# Designing a minibinder against thymidylate kinase

The target is thymidylate kinase from a Chloroflexota bacterium, an enzyme that phosphorylates dTMP on the route to DNA synthesis.

Target sequence: MLECMSYFIVIEGIDGAGKSSIAHGLRDVLEQTQGNAVLLTQEPHADCLVGAEIRAALAGGRSMSPQSLALAFALNRSDHLQRIVEPFLRKAGRIVICDRYVLSSLVYQARDEISMADVLSLNSWARPPDLTILLTVSPIKAYERMRRREDKREIFENNLPARAEKYRRASKLLQDEGQQIVEVNGDGEFAEVFAAVLAALKQHKPDWLRLQPPLLL

The site spans two helical stretches of the target, S21 to Q32 and F190 to K202, along with helical R148 and the loop residues T33 and L211 to L216. The binder has 68 residues and meets this surface with two helices and the loop connecting them.

Starting binder sequence: DDDDDLYTDEELREIAIEQADELFDKVFGDDDFSDEEKEFYKSIFFKIFFKFLKFERDEEEDDDDDDR

Structure prediction before any mutation:
């Protein structure tokens, strides 16, 4: 594989509404640096293989076994990488921000019938992110946010402490493979959480990725 | 009516300005930015925070079912 100066950022976490707003805000900041091109994307990707079938299964309109669902997400990810993410990242100065990725599959698709290690193996060819930002939310705060939104997420579970443990275990597995995962406390107000995300990026970014606007003449 | 439970656009604007100032100082306060660069970044952060505050206010209006 030829390397170029590009950067693949993943945003992970329980709260989809707050996570999406963080990702959009981060895209807005990064677009201000001279020469940077930024792609904001998400998974499962609606325009990629089996995206519609995944959506139907999550909404309860189509039955999929746990194994089939894990395979469908992996296929959607592979197609998303091949057609959208990898071509974008081949040019220098390009940045991808992806809302959900392999970590989400490890957390939500591992069940009694298919282990977290099995799900990881199904995704063994997925490009590793350069940085994963994991938004953590306390169970009490997550519950409050879900009630207010009339929870429209198709992958929610009713046991938030167990989900937090799954995130810890999934993070450990990916860190053991050398991935950089930075936890950011998502309990605070949006501005506080966004500031912490931006600080994490500032700390971990490569030198070529600038957060400073171009000089004015 | 429930107007006391919702902020006006002007109130949200004031909140977003304060948040933008605080974020800039917290993340970039030690960096060597010109006054023009500081104001440029603060304007970007203001837009991000104002958009989010309006989104949060509007979502509170839509919290009773899934087709709103």
């Amino acid at each position: 594989m030829l390397e170029c100066m590009s950067y693949f950022i993943v945003i992970e976490g329980i709260d989809g509404a707050g996570k999406s707003s963080i990702a959009h805000g981060l895209r807005d900041v990064l677009e201000q640096t001279q020469g940077n091109a930024v792609l904001l994307t998400q998974e499962p990707h609606a325009d990629c293989l089996v995206g519609a079938e995944i959506r139907a299964a999550l909404a309860g309109g189509r039955s999929m076994s746990p194994q089939s669902l894990a395979l469908a997400f992996a296929l959607n990810r592979s197609d998303h990488l091949q057609r959208i993410v990898e071509p974008f990242l081949r040019k220098a100065g390009r940045i991808v921000i992806c809302d959900r990725y392999v970590l989400s599959s490890l957390v939500y698709q591992a069940r009694d019938e298919i282990s977290m290690a099995d799900v990881l193996s199904l995704n063994s060819w997925a490009r590793p992110p350069d940085l994963t930002i994991l938004l953590t939310v306390s169970p009490i705060k997550a519950y409050e946010r879900m009630r207010r939104r009339e929870d429209k997420r198709e992958i929610f579970e009713n046991n938030l402490p167990a989900r937090a443990e799954k995130y810890r275990r999934a993070s450990k597995l990916l860190q053991d493979e050398g991935q950089q995962i930075v936890e950011v406390n998502g309990d605070g107000e949006f501005a506080e959480v966004f500031a912490a995300v931006l600080a994490a990026l500032k700390q971990h970014k490569p030198d070529w990725l600038r957060l400073q606007p171009p000089l004015l003449l | 009516d429930d107007d006391d439970d919702l902020y006006t656009d002007e109130e949200l604007r004031e909140i977003a300005i304060e948040q933008a100032d605080e974020l800039f100082d917290k993340v970039f306060g030690d960096d060597d930015f010109s006054d023009e660069e500081k104001e440029f970044y603060k304007s970007i952060f203001f837009k991000i925070f104002f958009k989010f505050l309006k989104f949060e206010r509007d979502e509170e209006e839509d919290d009773d079912d899934d087709d709103r």

All structures and outcomes described here are computed predictions, and none comes from an experiment. Each variant is made from and compared with the parent, the best design so far.

## Helix 2 against the target's helices and loop

Binder F49, in helix 2, rests against target F190, A191 and F194. What does F to Y at position 49 do?

Predicted binding is weaker. Y49 keeps only target A191, and contacts slip elsewhere, including that of binder F28 with target L198. The added hydroxyl probably suits this nonpolar patch poorly.

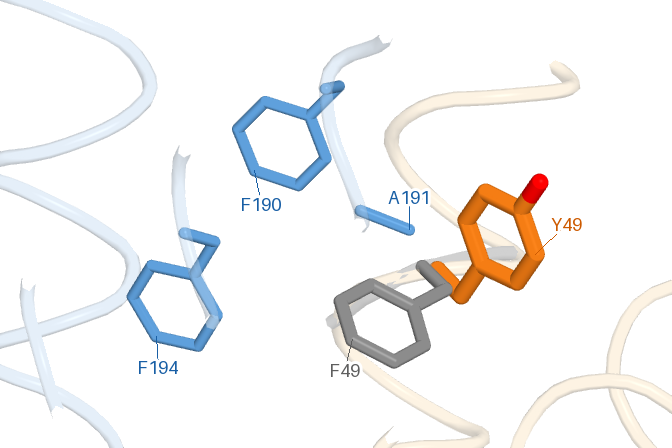
F to Y at position 49, with the old side chain in gray, the new in orange, and target F190, A191 and F194 in blue. Only one of the repeated predictions is pictured each time, with dashes for its possible hydrogen bonds; only those that persist from model to model count as bonds in the text.

One turn earlier, binder F45 touches target V29 and L198. How does F to P at position 45 fare?

Predicted binding is much weaker, and the complex cannot be modelled reliably. Proline removes the aromatic ring and lacks the backbone NH a helix needs, so both packing and fold may suffer.

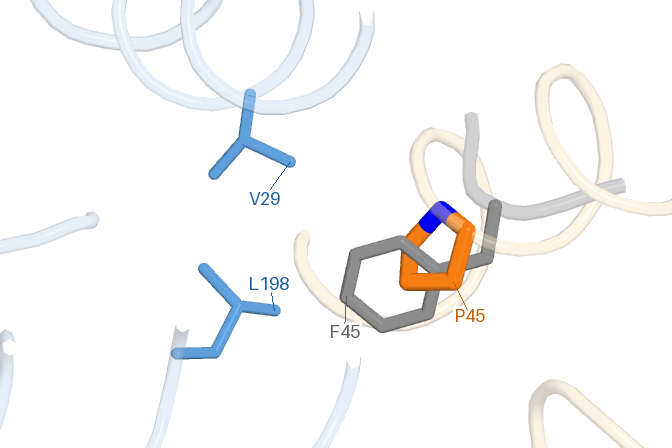
F to P at position 45, beside target V29 and L198.

Back at the binder ring facing target F190, A191 and F194, what follows from F to W at position 49?

The variant has much weaker predicted binding and no trustworthy placement on the target. Together with the tyrosine result, this suggests little room for anything larger or more polar than phenylalanine.

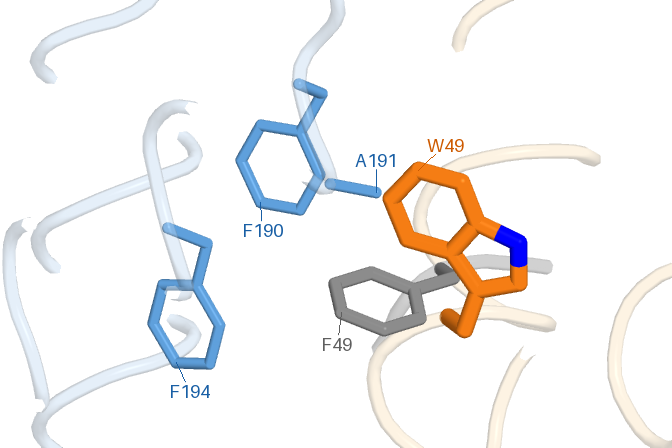
F to W at position 49, with target F190, A191 and F194.

Binder E37, early in helix 2, lies against target P213. Does E to D at position 37 matter?

Predicted binding stays about the same, and the parent is retained. D37 keeps the charge and still reaches target P213, so the extra methylene seems dispensable.

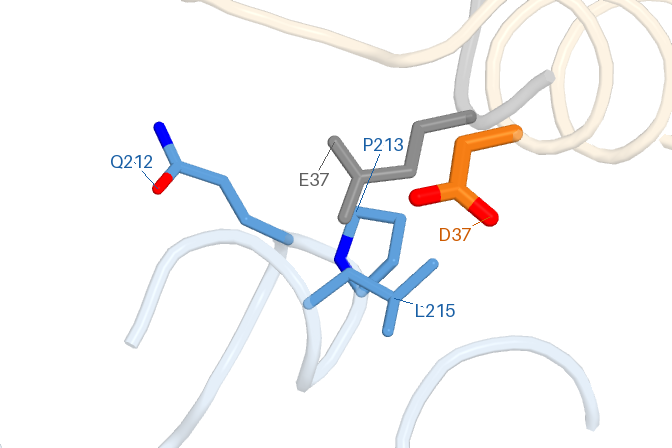
E to D at position 37, near target Q212, P213 and L215.

## The end of helix 1

Binder V27 contacts target A195 and L198, while its backbone hydrogen-bonds to target K202. What happens with V to S at position 27?

Predicted binding weakens. S27 keeps the backbone hydrogen bond but loses both nonpolar contacts, probably because a small polar side chain cannot cover the surface that valine's methyl groups do.

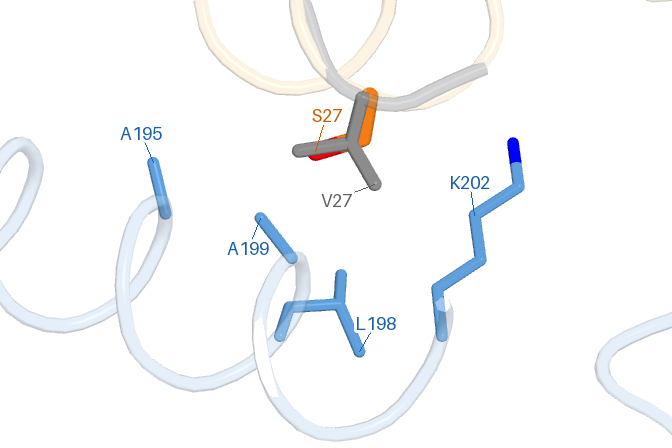
V to S at position 27, with target A195, L198, A199 and K202.

Next door, binder F28 leans on target L198 and L211. What is the effect of F to S at position 28?

Binding is predicted to be much weaker, and no dependable arrangement emerges. The ring likely bridges the two leucines, joining the target's helix and loop in a way serine cannot.

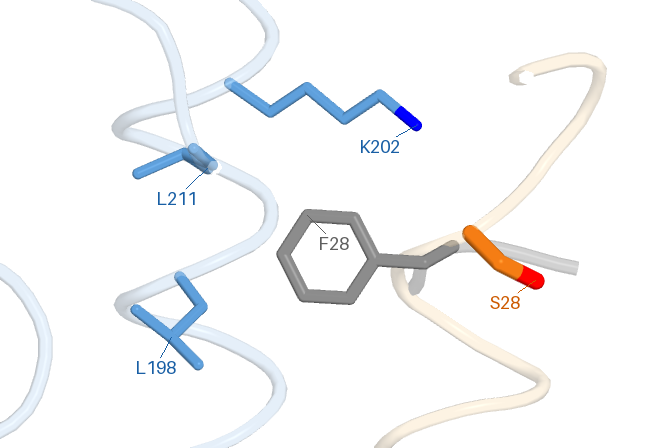
F to S at position 28, with target L198, K202 and L211.

## The nonpolar faces of the helices

Binder I48, midway along helix 2, meets target G25, D28, F190 and F194. How does I to F at position 48 compare?

It gives weaker predicted binding. F48 loses target D28 while keeping the others. A rigid, flat ring may fit between these target helices less well than branched isoleucine.

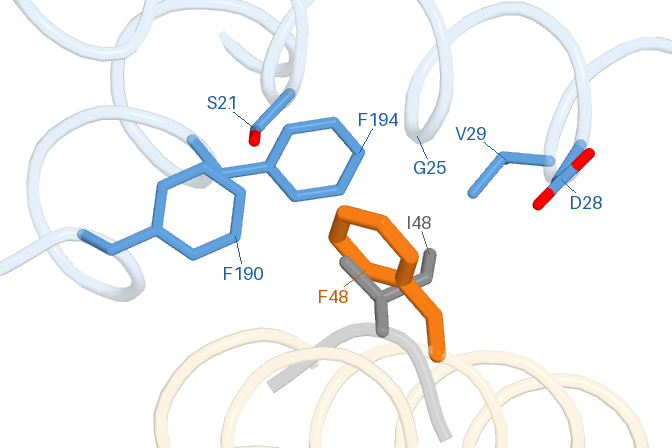
I to F at position 48, among target S21, G25, D28, V29, F190 and F194.

Binder F40, in helix 2, sits against target Q32 and P213. What comes of F to W at position 40?

Predicted binding is much stronger, and this variant becomes the parent. W40 keeps both contacts and adds target T33 and P214, although binder Y41 loses target Q212. The broader indole plausibly spans the gap between the target's helix end and its proline-rich loop, and proline rings stack well on aromatic faces.

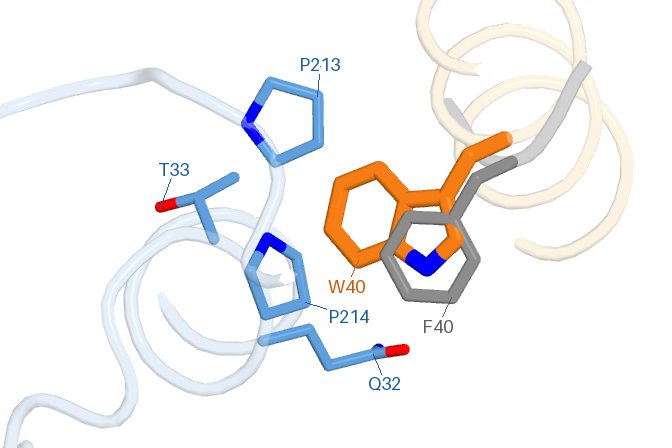
F to W at position 40, with target Q32, T33, P213 and P214.

In this parent, binder V27 touches target A195, L198 and A199 and hydrogen-bonds to K202, while binder F52 in helix 2 touches target S21 and F190. What if V to F at position 27 accompanies F to R at position 52?

Predicted binding is weaker, and the binder shifts. F27 lies on target E192, A195, A196 and A199, giving up L198 and the K202 bond. R52 keeps the old partners and adds a hydrogen bond to target S21. Binder K26 gains a salt bridge to target E192, but binder F28, W40 and Y41 lose target L211, Q32 and P213, respectively. Bulk at position 27 may displace the binder, though the two mutations cannot be judged separately.

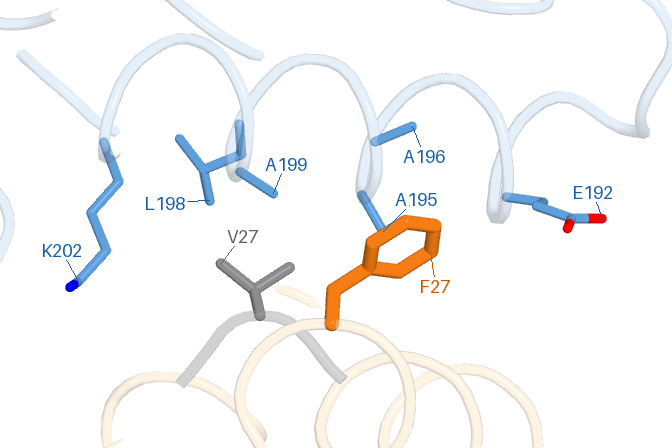
V to F at position 27, with target E192, A195, A196, L198, A199 and K202.

## The edge near target R148

Binder E56, late in helix 2, only grazes target R148 in the parent. What does E to Y at position 56 bring?

Predicted binding is essentially unchanged, and the parent stays. Y56 has no lasting contact with the target, which suggests that the glutamate's marginal contact contributes little.

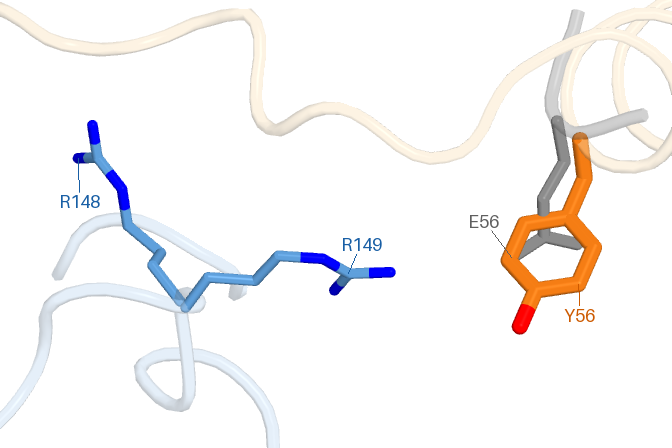
E to Y at position 56, near target R148 and R149.

Starting from that same glutamate beside target R148, how does E to I at position 56 turn out?

Here predicted binding is weaker. I56 also finds no stable partner, and binder L23 loses target E192. The contacts do not clearly explain why isoleucine differs from tyrosine.

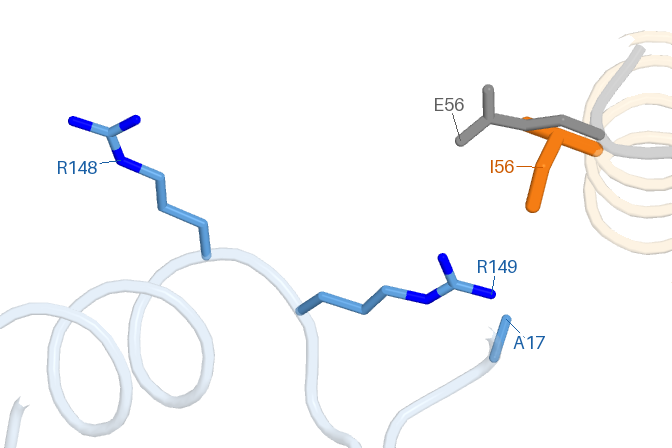
E to I at position 56, near target A17, R148 and R149.

## The connecting loop and helix 1

Binder F33, in the connecting loop, presses against target Q212 and P213. What results from F to Q at position 33?

Predicted binding becomes much weaker. Q33 makes no consistent contact, the binder moves, and its W40 loses target T33. The ring probably anchors loop against loop and helps position the tryptophan.

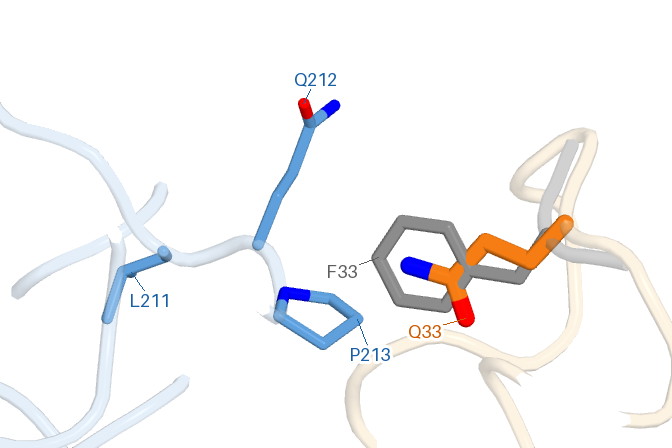
F to Q at position 33, with target L211, Q212 and P213.

Binder L23 in helix 1 touches target A191, E192 and A195, whereas binder D32 in the loop has no regular partner. How do L to V at position 23 and D to G at position 32 perform together?

The pair gives stronger predicted binding and is carried forward as the parent. V23 keeps both target alanines and drops E192, while G32 stays off the target. Valine may suit the shallow alanine surface, or glycine may ease the loop's turn; neither mutation is tested alone.

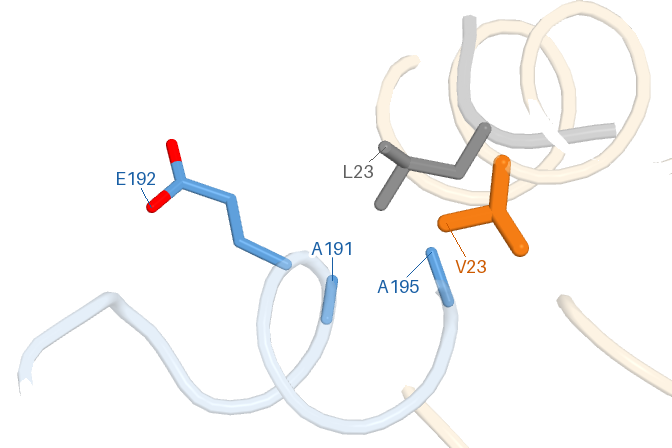
L to V at position 23, with target A191, E192 and A195.

## Helix 2 and the tail

Binder E60, in the tail after helix 2, has no persistent target contact. Does E to D at position 60 make a difference?

Predicted binding is about level, so the mutation is not kept. D60 just brushes target R148, probably too lightly to matter.

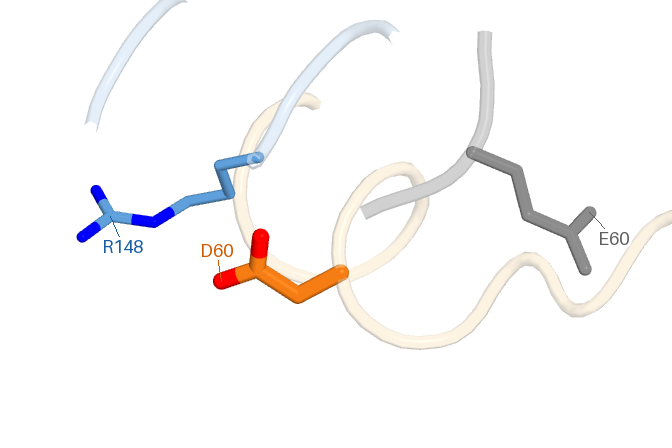
E to D at position 60 near target R148, with the old binder overlaid on the new pose.

Binder F45 now nestles against target V29, F194 and L198, while binder E59 in the tail has no settled contact. What about F to V at position 45 with E to V at position 59?

Much weaker binding is predicted. Neither valine holds a target contact. Losing the ring's reach into the hydrophobic center is the likelier cause, consistent with the proline result, but position 59 may contribute.

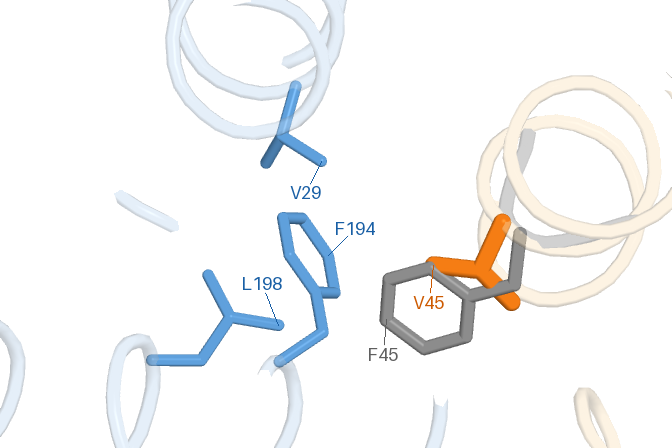
F to V at position 45, with target V29, F194 and L198.

Binder K51, in helix 2, does not steadily engage the target. What follows K to R at position 51?

Predicted binding hardly changes, and the parent is retained. R51 forms a salt bridge with target D28, but the cost of shedding water may offset that attraction.

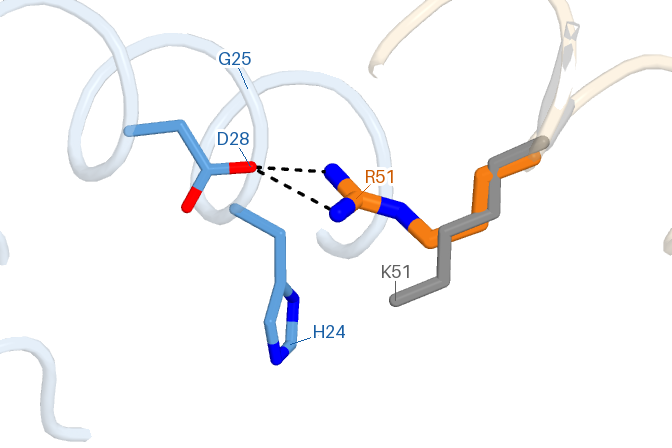
K to R at position 51, with target H24, G25 and D28.

Binder D58, at the end of helix 2, likewise lacks a regular target partner. How does D to E at position 58 fare?

Predicted binding remains similar, and the mutation is not carried forward. E58 has the same charge and still does not engage the target, which likely explains the result.

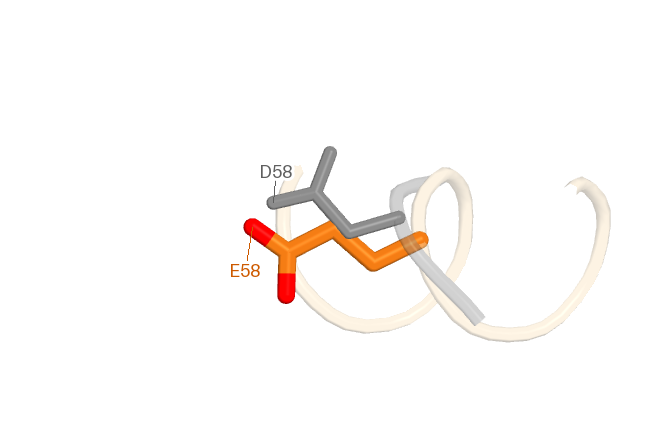
D to E at position 58, with no target residue close enough to draw.

## The whole interface

The best design carries F to W at position 40, L to V at position 23 and D to G at position 32. Its predicted binding is much stronger than the starting design's, and its interface is modelled with confidence.

Final binder sequence: DDDDDLYTDEELREIAIEQADEVFDKVFGDDGFSDEEKEWYKSIFFKIFFKFLKFERDEEEDDDDDDR

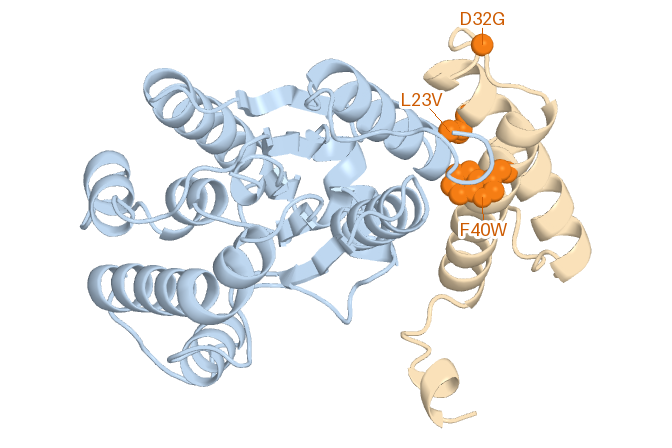
The final complex, with the target pale blue, the binder pale orange and side chains that differ from the start as orange spheres.

The predictions favor a closely fitted hydrophobic face: binder F45, I48 and F49 against the target's helices, F28 and F33 against its loop, and tryptophan at position 40 reaching target T33 and P214. Along helix 1 they favor valine at position 27, and valine at 23 when paired with loop glycine 32. The model also retains a salt bridge from binder D31 to target K202 and a hydrogen bond from binder Y41 to the backbone of target L211, though neither binder residue is varied.

The predictions argue against small or polar replacements for the rings at positions 28, 33 and 45, proline within helix 2, larger side chains at 48 and 49, serine at 27 and isoleucine at 56. Swaps that preserve charge around the rim offer little predicted benefit.